Target, an AbrB/MazE/SpoVT family DNA-binding domain-containing protein from Caldiarchaeum subterraneum (possibly one domain of it): MKVFLRLESEIPPTLTKYGKIRLPPAVIPLLAGKGKTIEVTYAGDKHSLKLDRYGRATLPSSIAAQSRGKAKLVIEMRDGEVTLGFQ

Starting binder, an antibody Fv: VH: EVQLQQSGTVLARPGASVKMSCEASGYTFTDSSTHWLKKRPGQGLEWIGTIDPRNGDASYNQRFKGKAKLTAVTSTSTAYMELSSLTNEDSAVYYCTRNPFDSDDDDDSDYWGQGTTLTVSS VL: DIQMTQTTSSLSASLGDRVTISCRASQDIYDYLTWYQQKPDGTVKLLIYYASSLYSGVPSRFSGSGSGTDYSLTISNLEQEDVANYFCQQIFSEPYTFGGGTKLEIK

Structure prediction before any mutation:
């Protein structure tokens, strides 16, 4: 069975200042299972993001630059592929 | 062991300036920002601002812009706050803090300095 | 600025009780809320981060809940060591504002 999930989460200026995002706790098991790493696609490229104990991940610098000035993190999961976006 | 050691009590006259210090030990000073708080008797805490020791950038509560100047010296792991043009309204206890919510590492330790009391009187 | 309100300034309860301390934000803060405990000796400890995540080393009788603008700290099975001032702080956007605090006493 194919699963589609789309989530929007606010990105506080506190996190974007340091190139970080925070995943809502409810979605972490869906994206990472029991692990501390999620595999995500951004703009066609795959990235491995490590989650800390707070559910935060430090973004690669190219992605972090795109998050600045944005208010929302968009997470889509389809057929096991997780895609990040910012709005 | 993490410690934030603040400078001692200050007695000042209106119109003067004061510079107080917050020396960090027990963690890598450049891994997190240092925050400054104001506590007046009978009132809640106010956030003054933060200094990022990695690049020297400071962010201020608008209410304290022009009143407070935050700096950091990484070689001594010390944050400073200068308060200018003092009035009686500046009489308070001032705290420096390290918070886990803006730390670069997984260390979730949260620490407050012991406070610096400033009294402004004629 | 986001205003944080704790309408109860003091609270008296018995050992073993369950108490709930409320904190309200003037706008949605999306769970970016921290709870602190300040003991009578002045030491401050983080209890709850991100509204509901228990800080390392904090007893499990402490829990945080809420969303949007309304948040709560619950202390179950009160102990004498829980005599303290409890205050919230929003960490969503600068300036990072605080609630006025709720002093808890054991009667």

The site comprises helical residues P13, T14, L15, K17, Y18 and P25, strand residues S9, E10, K20, R22 and R56, and loop residues P12, R53 and Y54. It offers positive charges alongside aromatic and proline surfaces. Binder residues carry H: or L: for the heavy or light chain, numbered sequentially along each, and target residues have no prefix. All structures and binding outcomes here are computed predictions, not measurements. The starting design is the initial running best.

Round 1 substitutes D to F at position 52 of the heavy chain, in CDR-H2, where the aspartate only grazes Y18. With this substitution in place, predicted binding is weaker than for the running best. No reliable pose emerges, and the variant is dropped. A bulky ring may fit poorly where a small acid sat.

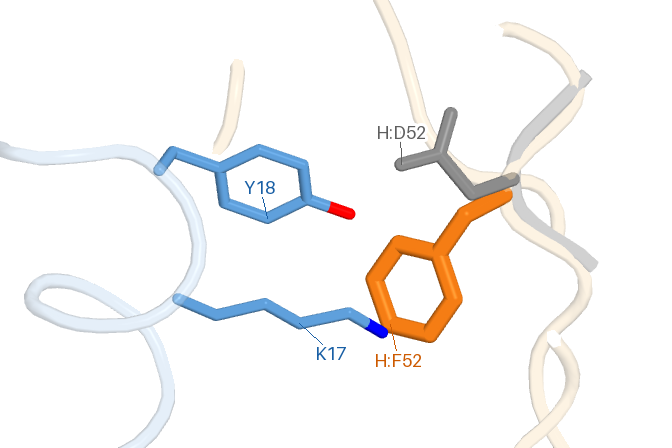
D to F at H:52, overlaid on the earlier pose near K17 and Y18, with the old side chain gray, the new one orange and target residues blue. The close-ups each come from a single predicted structure, whose polar contacts are dashed; the discussion ignores those that don't recur across predictions.

Round 2 combines D to E at heavy position 108 with S to M at light position 93. H:D108, in CDR-H3, forms a salt bridge with R53 and lies against Y54, while L:S93, in CDR-L3, rests on P13. Introduced together, they are a predicted setback for binding and are not kept. The pose is uncertain. Both side chains grow longer, and either could crowd its partner.

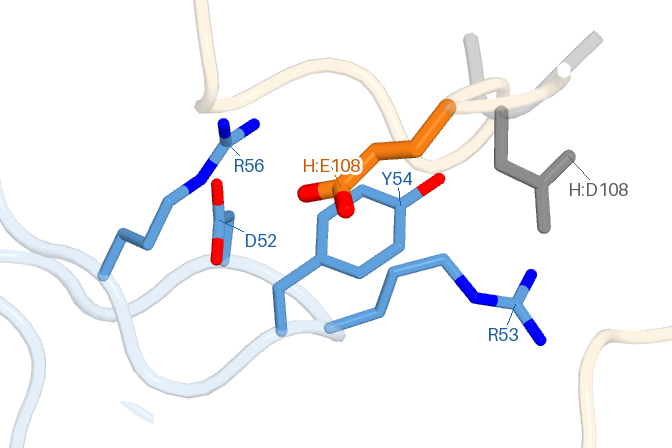
D to E at H:108, overlaid on the earlier pose with target D52, R53, Y54 and R56.

Round 3 makes Y to Q at light position 50, in CDR-L2, where the tyrosine lies against R22, Y54 and R56. Predicted affinity worsens, and the tyrosine stays. The variant cannot be placed with confidence. Glutamine remains polar but lacks the flat aromatic face that probably suits the two arginines and the neighboring ring.

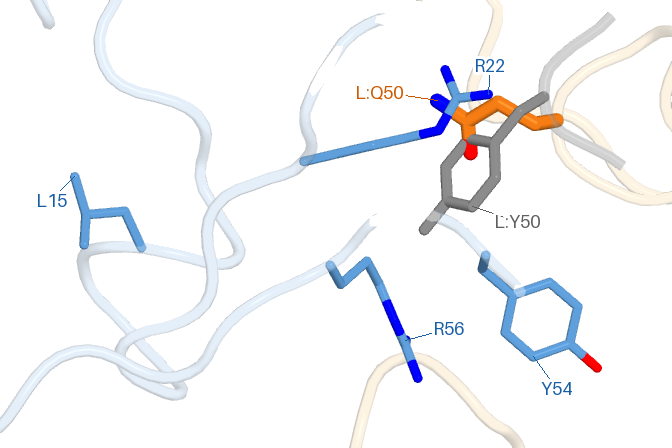
Y to Q at L:50, with L15, R22, Y54 and R56.

Round 4 tests D to Q at heavy position 108 alone, replacing the partner of R53 and Y54. Relative to the running best, the modelled interaction is weaker, so the substitution is discarded. No dependable pose is found. Glutamine cannot form the salt bridge and, like the glutamate of round 2, is longer than aspartate, so both charge and reach may matter.

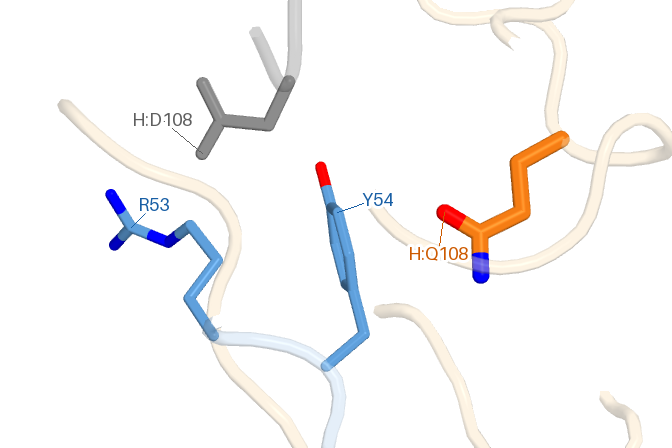
D to Q at H:108, overlaid on the earlier pose beside R53 and Y54.

Round 5 introduces S to G at light position 56, a CDR-L2 residue in marginal contact with R53. The complex is expected to form about as readily as before, and the running best is unchanged. Glycine keeps the marginal contact, and the backbone of H:S103 gains a hydrogen bond to R56. The serine side chain seems to contribute little.

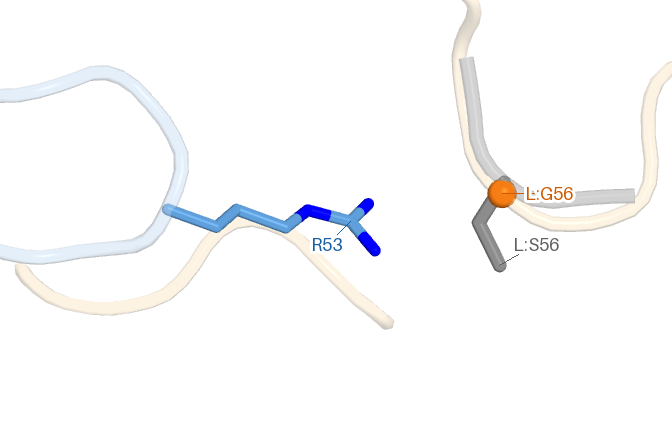
S to G at L:56, with R53.

Round 6 pairs S to A at heavy position 103 with F to Y at light position 92. H:S103, in CDR-H3, brushes K20 and R56, and L:F92, in CDR-L3, sits against P12. The pair appears inconsequential for predicted binding and is not adopted. H:A103 bonds to K20 through its backbone, while L:Y92 covers P12 and P13 and makes backbone hydrogen bonds with T14. These added contacts bring no evident net gain.

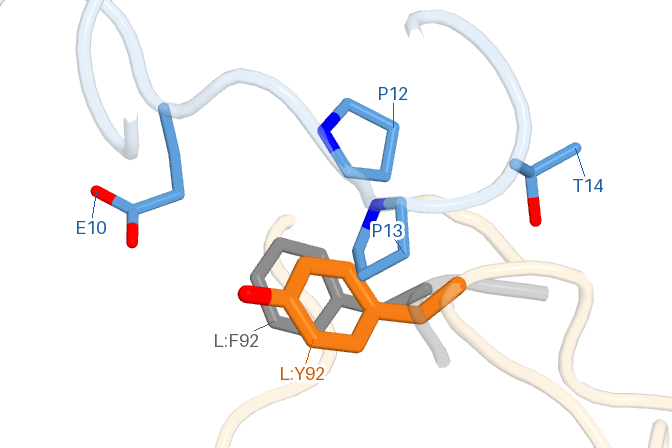
F to Y at L:92, with E10, P12, P13 and T14.

Round 7 makes S to D at heavy position 103, again at the fringe of K20 and R56. With the aspartate in place, computed binding is about the same as for the running best, which stands. H:D103 forms the same backbone bond to K20 as alanine does, but no salt bridge. This position probably works mainly through its backbone.

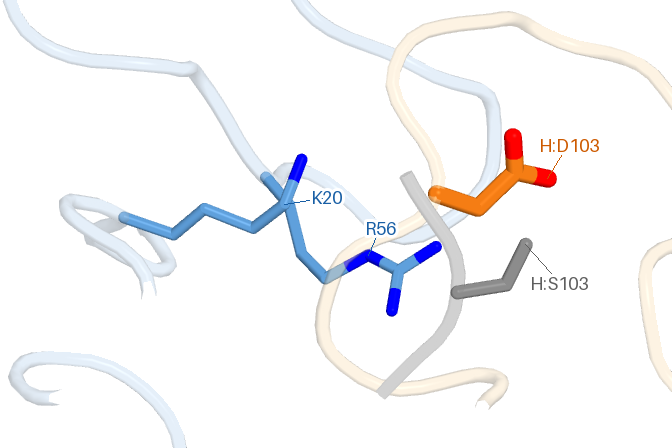
S to D at H:103, with K20 and R56.

Round 8 substitutes Y to K at light position 50, replacing the ring that meets R22, Y54 and R56. The lysine is a predicted setback for binding and is not retained. No trustworthy pose results. Besides removing the ring, it would bring a positive charge close to two arginines.

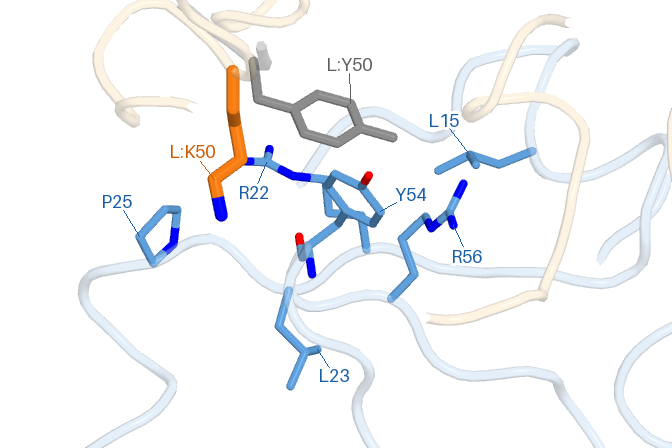
Y to K at L:50, overlaid on the earlier pose among L15, R22, L23, P25, Y54 and R56.

Round 9 places the opposite charge by the same three residues, with Y to E at light position 50. Predicted affinity worsens, and the variant is set aside without a credible pose. Glutamate could in principle pair with either arginine, yet neutral, positive and negative replacements all fall short. Loss of the tyrosine's shape is the likelier common cause.

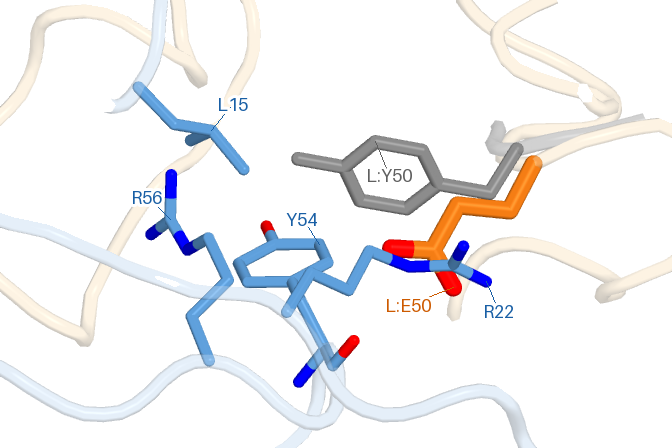
Y to E at L:50, overlaid on the earlier pose with L15, R22, Y54 and R56.

Round 10 combines S to A at heavy position 59 with Y to F at light position 50. H:S59, in CDR-H2, skims K17, and L:Y50 contacts R22, Y54 and R56. Relative to the running best, the pair makes the predicted interaction weaker and is dropped. The pose is unresolved. Phenylalanine keeps the ring, so the tyrosine hydroxyl may matter too, but the loss could also come from H:A59.

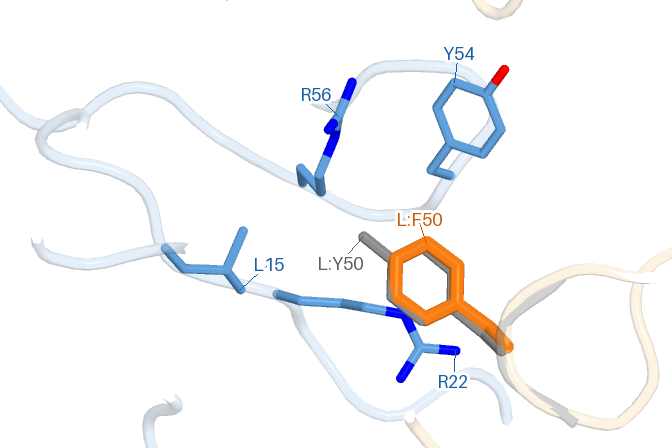
Y to F at L:50, overlaid on the earlier pose with L15, R22, Y54 and R56.

Round 11 joins D to M at heavy position 107 with F to T at light position 92. H:D107, in CDR-H3, has no persistent target contact, and L:F92 leans on P12. The complex is expected to form less readily, and neither substitution is kept. No firm pose is available. Losing a ring against proline or an acid near a basic surface could each be responsible.

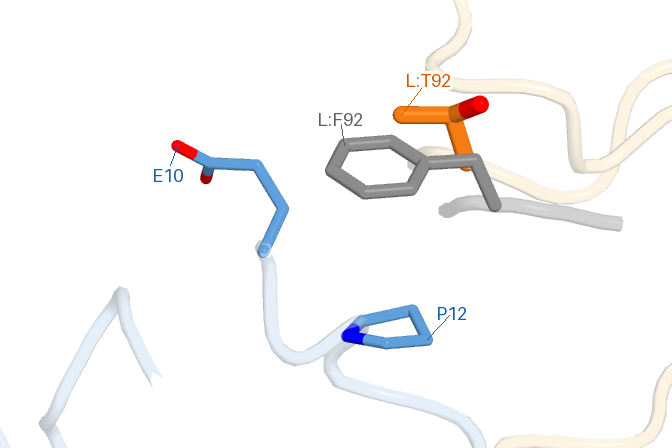
F to T at L:92, overlaid on the earlier pose with E10 and P12.

Round 12 introduces D to S at heavy position 31, a CDR-H1 residue with no steady contact to the target. The substitution appears strongly beneficial to predicted binding, and the variant becomes the running best. H:S31 only grazes Y18, but the pose shifts. H:S33 gains a hydrogen bond to K17, the H:F101 backbone bonds to T14, and H:D102 trades packing on Y18 for packing on T14. The backbone bond from L:I91 to T14 and the contact of L:F92 with P12 are lost. The serine's own contact does not explain the gain, though removing the charge may let the heavy-chain loops settle differently.

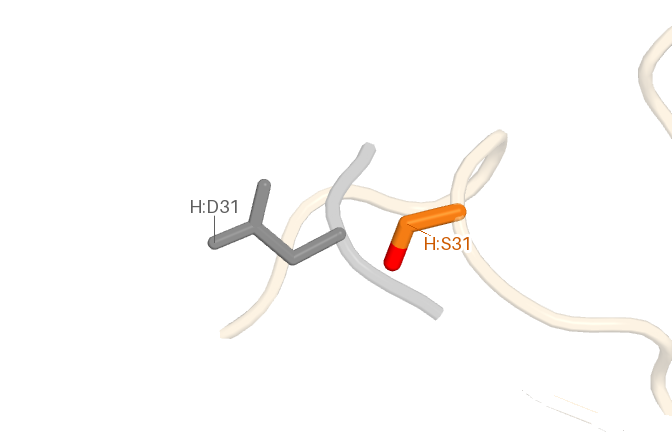
D to S at H:31, with no target residue near enough to be drawn.

Round 13 makes P to F at position 100 and S to G at position 103, both in CDR-H3. In the running best, their backbones bond to R56 and K20, respectively. With both in place, predicted binding is stronger, and the pair is carried forward. Both backbone bonds survive, H:F100 adds packing against Y54, and L:Y49 gains a hydrogen bond to the R53 backbone. H:D108 loses its contacts with Y54, and H:S33 its bond to Y18. The new ring plausibly takes over the Y54 surface while glycine eases the loop, but neither substitution is tested alone.

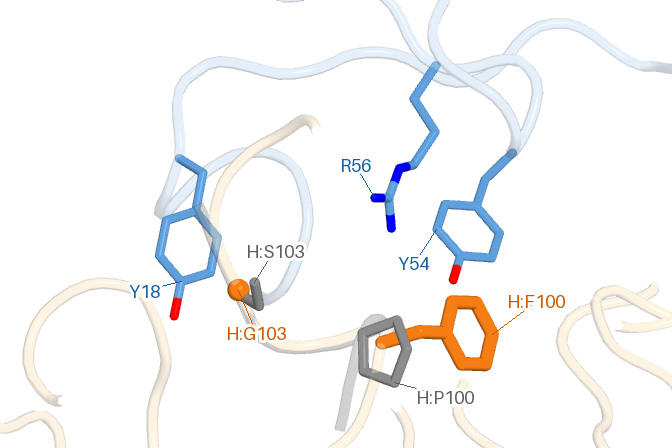
P to F at H:100 and S to G at H:103, with Y18, Y54 and R56.

Round 14 combines F to T at heavy position 101 with Y to G at light position 49. H:F101, in CDR-H3, bonds through its backbone to T14, while the framework residue L:Y49 lies against Y54 and bonds to the R53 backbone. Together they are a large predicted setback, and the running best stands. H:T101 touches T14 and L15 and makes a backbone bond to R56, but L:G49 has no lasting contact. The pose shifts: H:S33 moves from K17 to Y18, H:S59 bonds to K17, and H:D102 loses its salt bridge with K17 and its backbone bond to Y18. Removing two rings probably undermines the fit, though their shares cannot be separated.

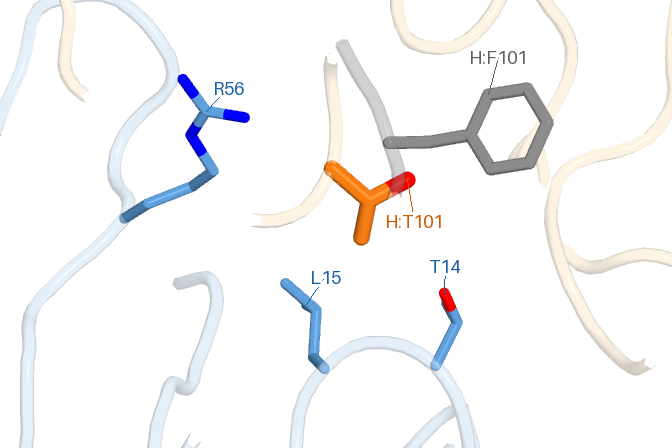
F to T at H:101, with T14, L15 and R56.

Round 15 substitutes Y to H at light position 50, where the tyrosine now rests against R22 and R56. Predicted affinity worsens, and the substitution is not kept. H:D107 gains a salt bridge with R53, and L:H50 packs and hydrogen-bonds with R22 but no longer reaches R56. H:S33 and H:D102 lose their bonds to K17, among other rearrangements. The smaller ring seems unable to span both arginines.

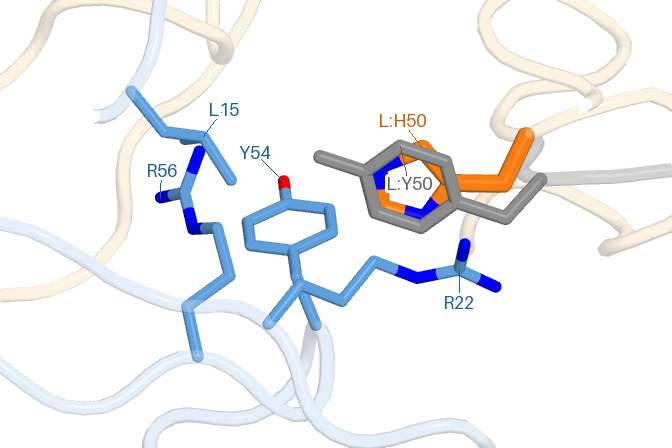
Y to H at L:50, with L15, R22, Y54 and R56.

The best design overall is that of round 13, carrying D to S at heavy position 31, P to F at 100 and S to G at 103. It is predicted to bind far better than the start, with moderate confidence in the modelled interface.

Final sequence: VH: EVQLQQSGTVLARPGASVKMSCEASGYTFTSSSTHWLKKRPGQGLEWIGTIDPRNGDASYNQRFKGKAKLTAVTSTSTAYMELSSLTNEDSAVYYCTRNFFDGDDDDDSDYWGQGTTLTVSS VL: DIQMTQTTSSLSASLGDRVTISCRASQDIYDYLTWYQQKPDGTVKLLIYYASSLYSGVPSRFSGSGSGTDYSLTISNLEQEDVANYFCQQIFSEPYTFGGGTKLEIK

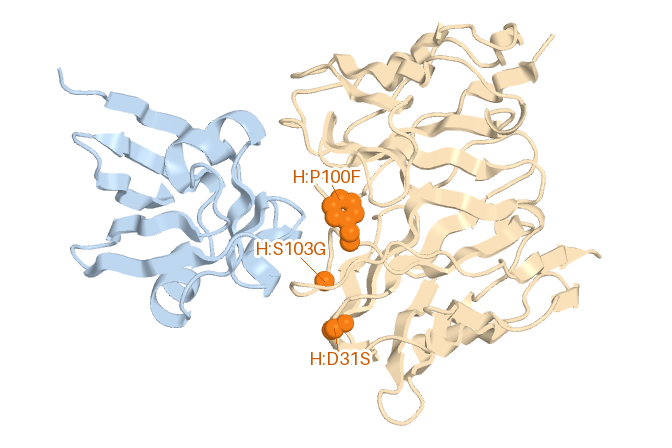
The whole final complex, with the target pale blue, the binder pale orange and side chains that differ from the start as orange spheres.

For this target, the predictions favor aromatic side chains against the arginine, tyrosine and proline surfaces. Tyrosine at L:50 spans R22 and R56, L:Y32 covers P12, L15 and R22, and H:F100, L:Y49 and L:Y55 gather around Y54. L:Y30 and L:F92 meet E10, and L:Y96 meets T14. They also favor a CDR-H3 whose backbone, from H:100 to H:104, bonds to R56, T14, Y18 and K20, with a small residue at H:103. The acid H:D102 and the hydroxyl of H:S33 engage K17, and neutral serine is preferred to aspartate at H:31.

The predictions disfavor replacing L:Y50, even with an acid that matches the nearby charges, and stripping the rings from H:101 and L:49 together. In the starting pose they also disfavor phenylalanine at H:52 and glutamine at H:108. Added contacts alone are a poor guide, since the largest predicted gain comes from a residue at the very edge of the interface.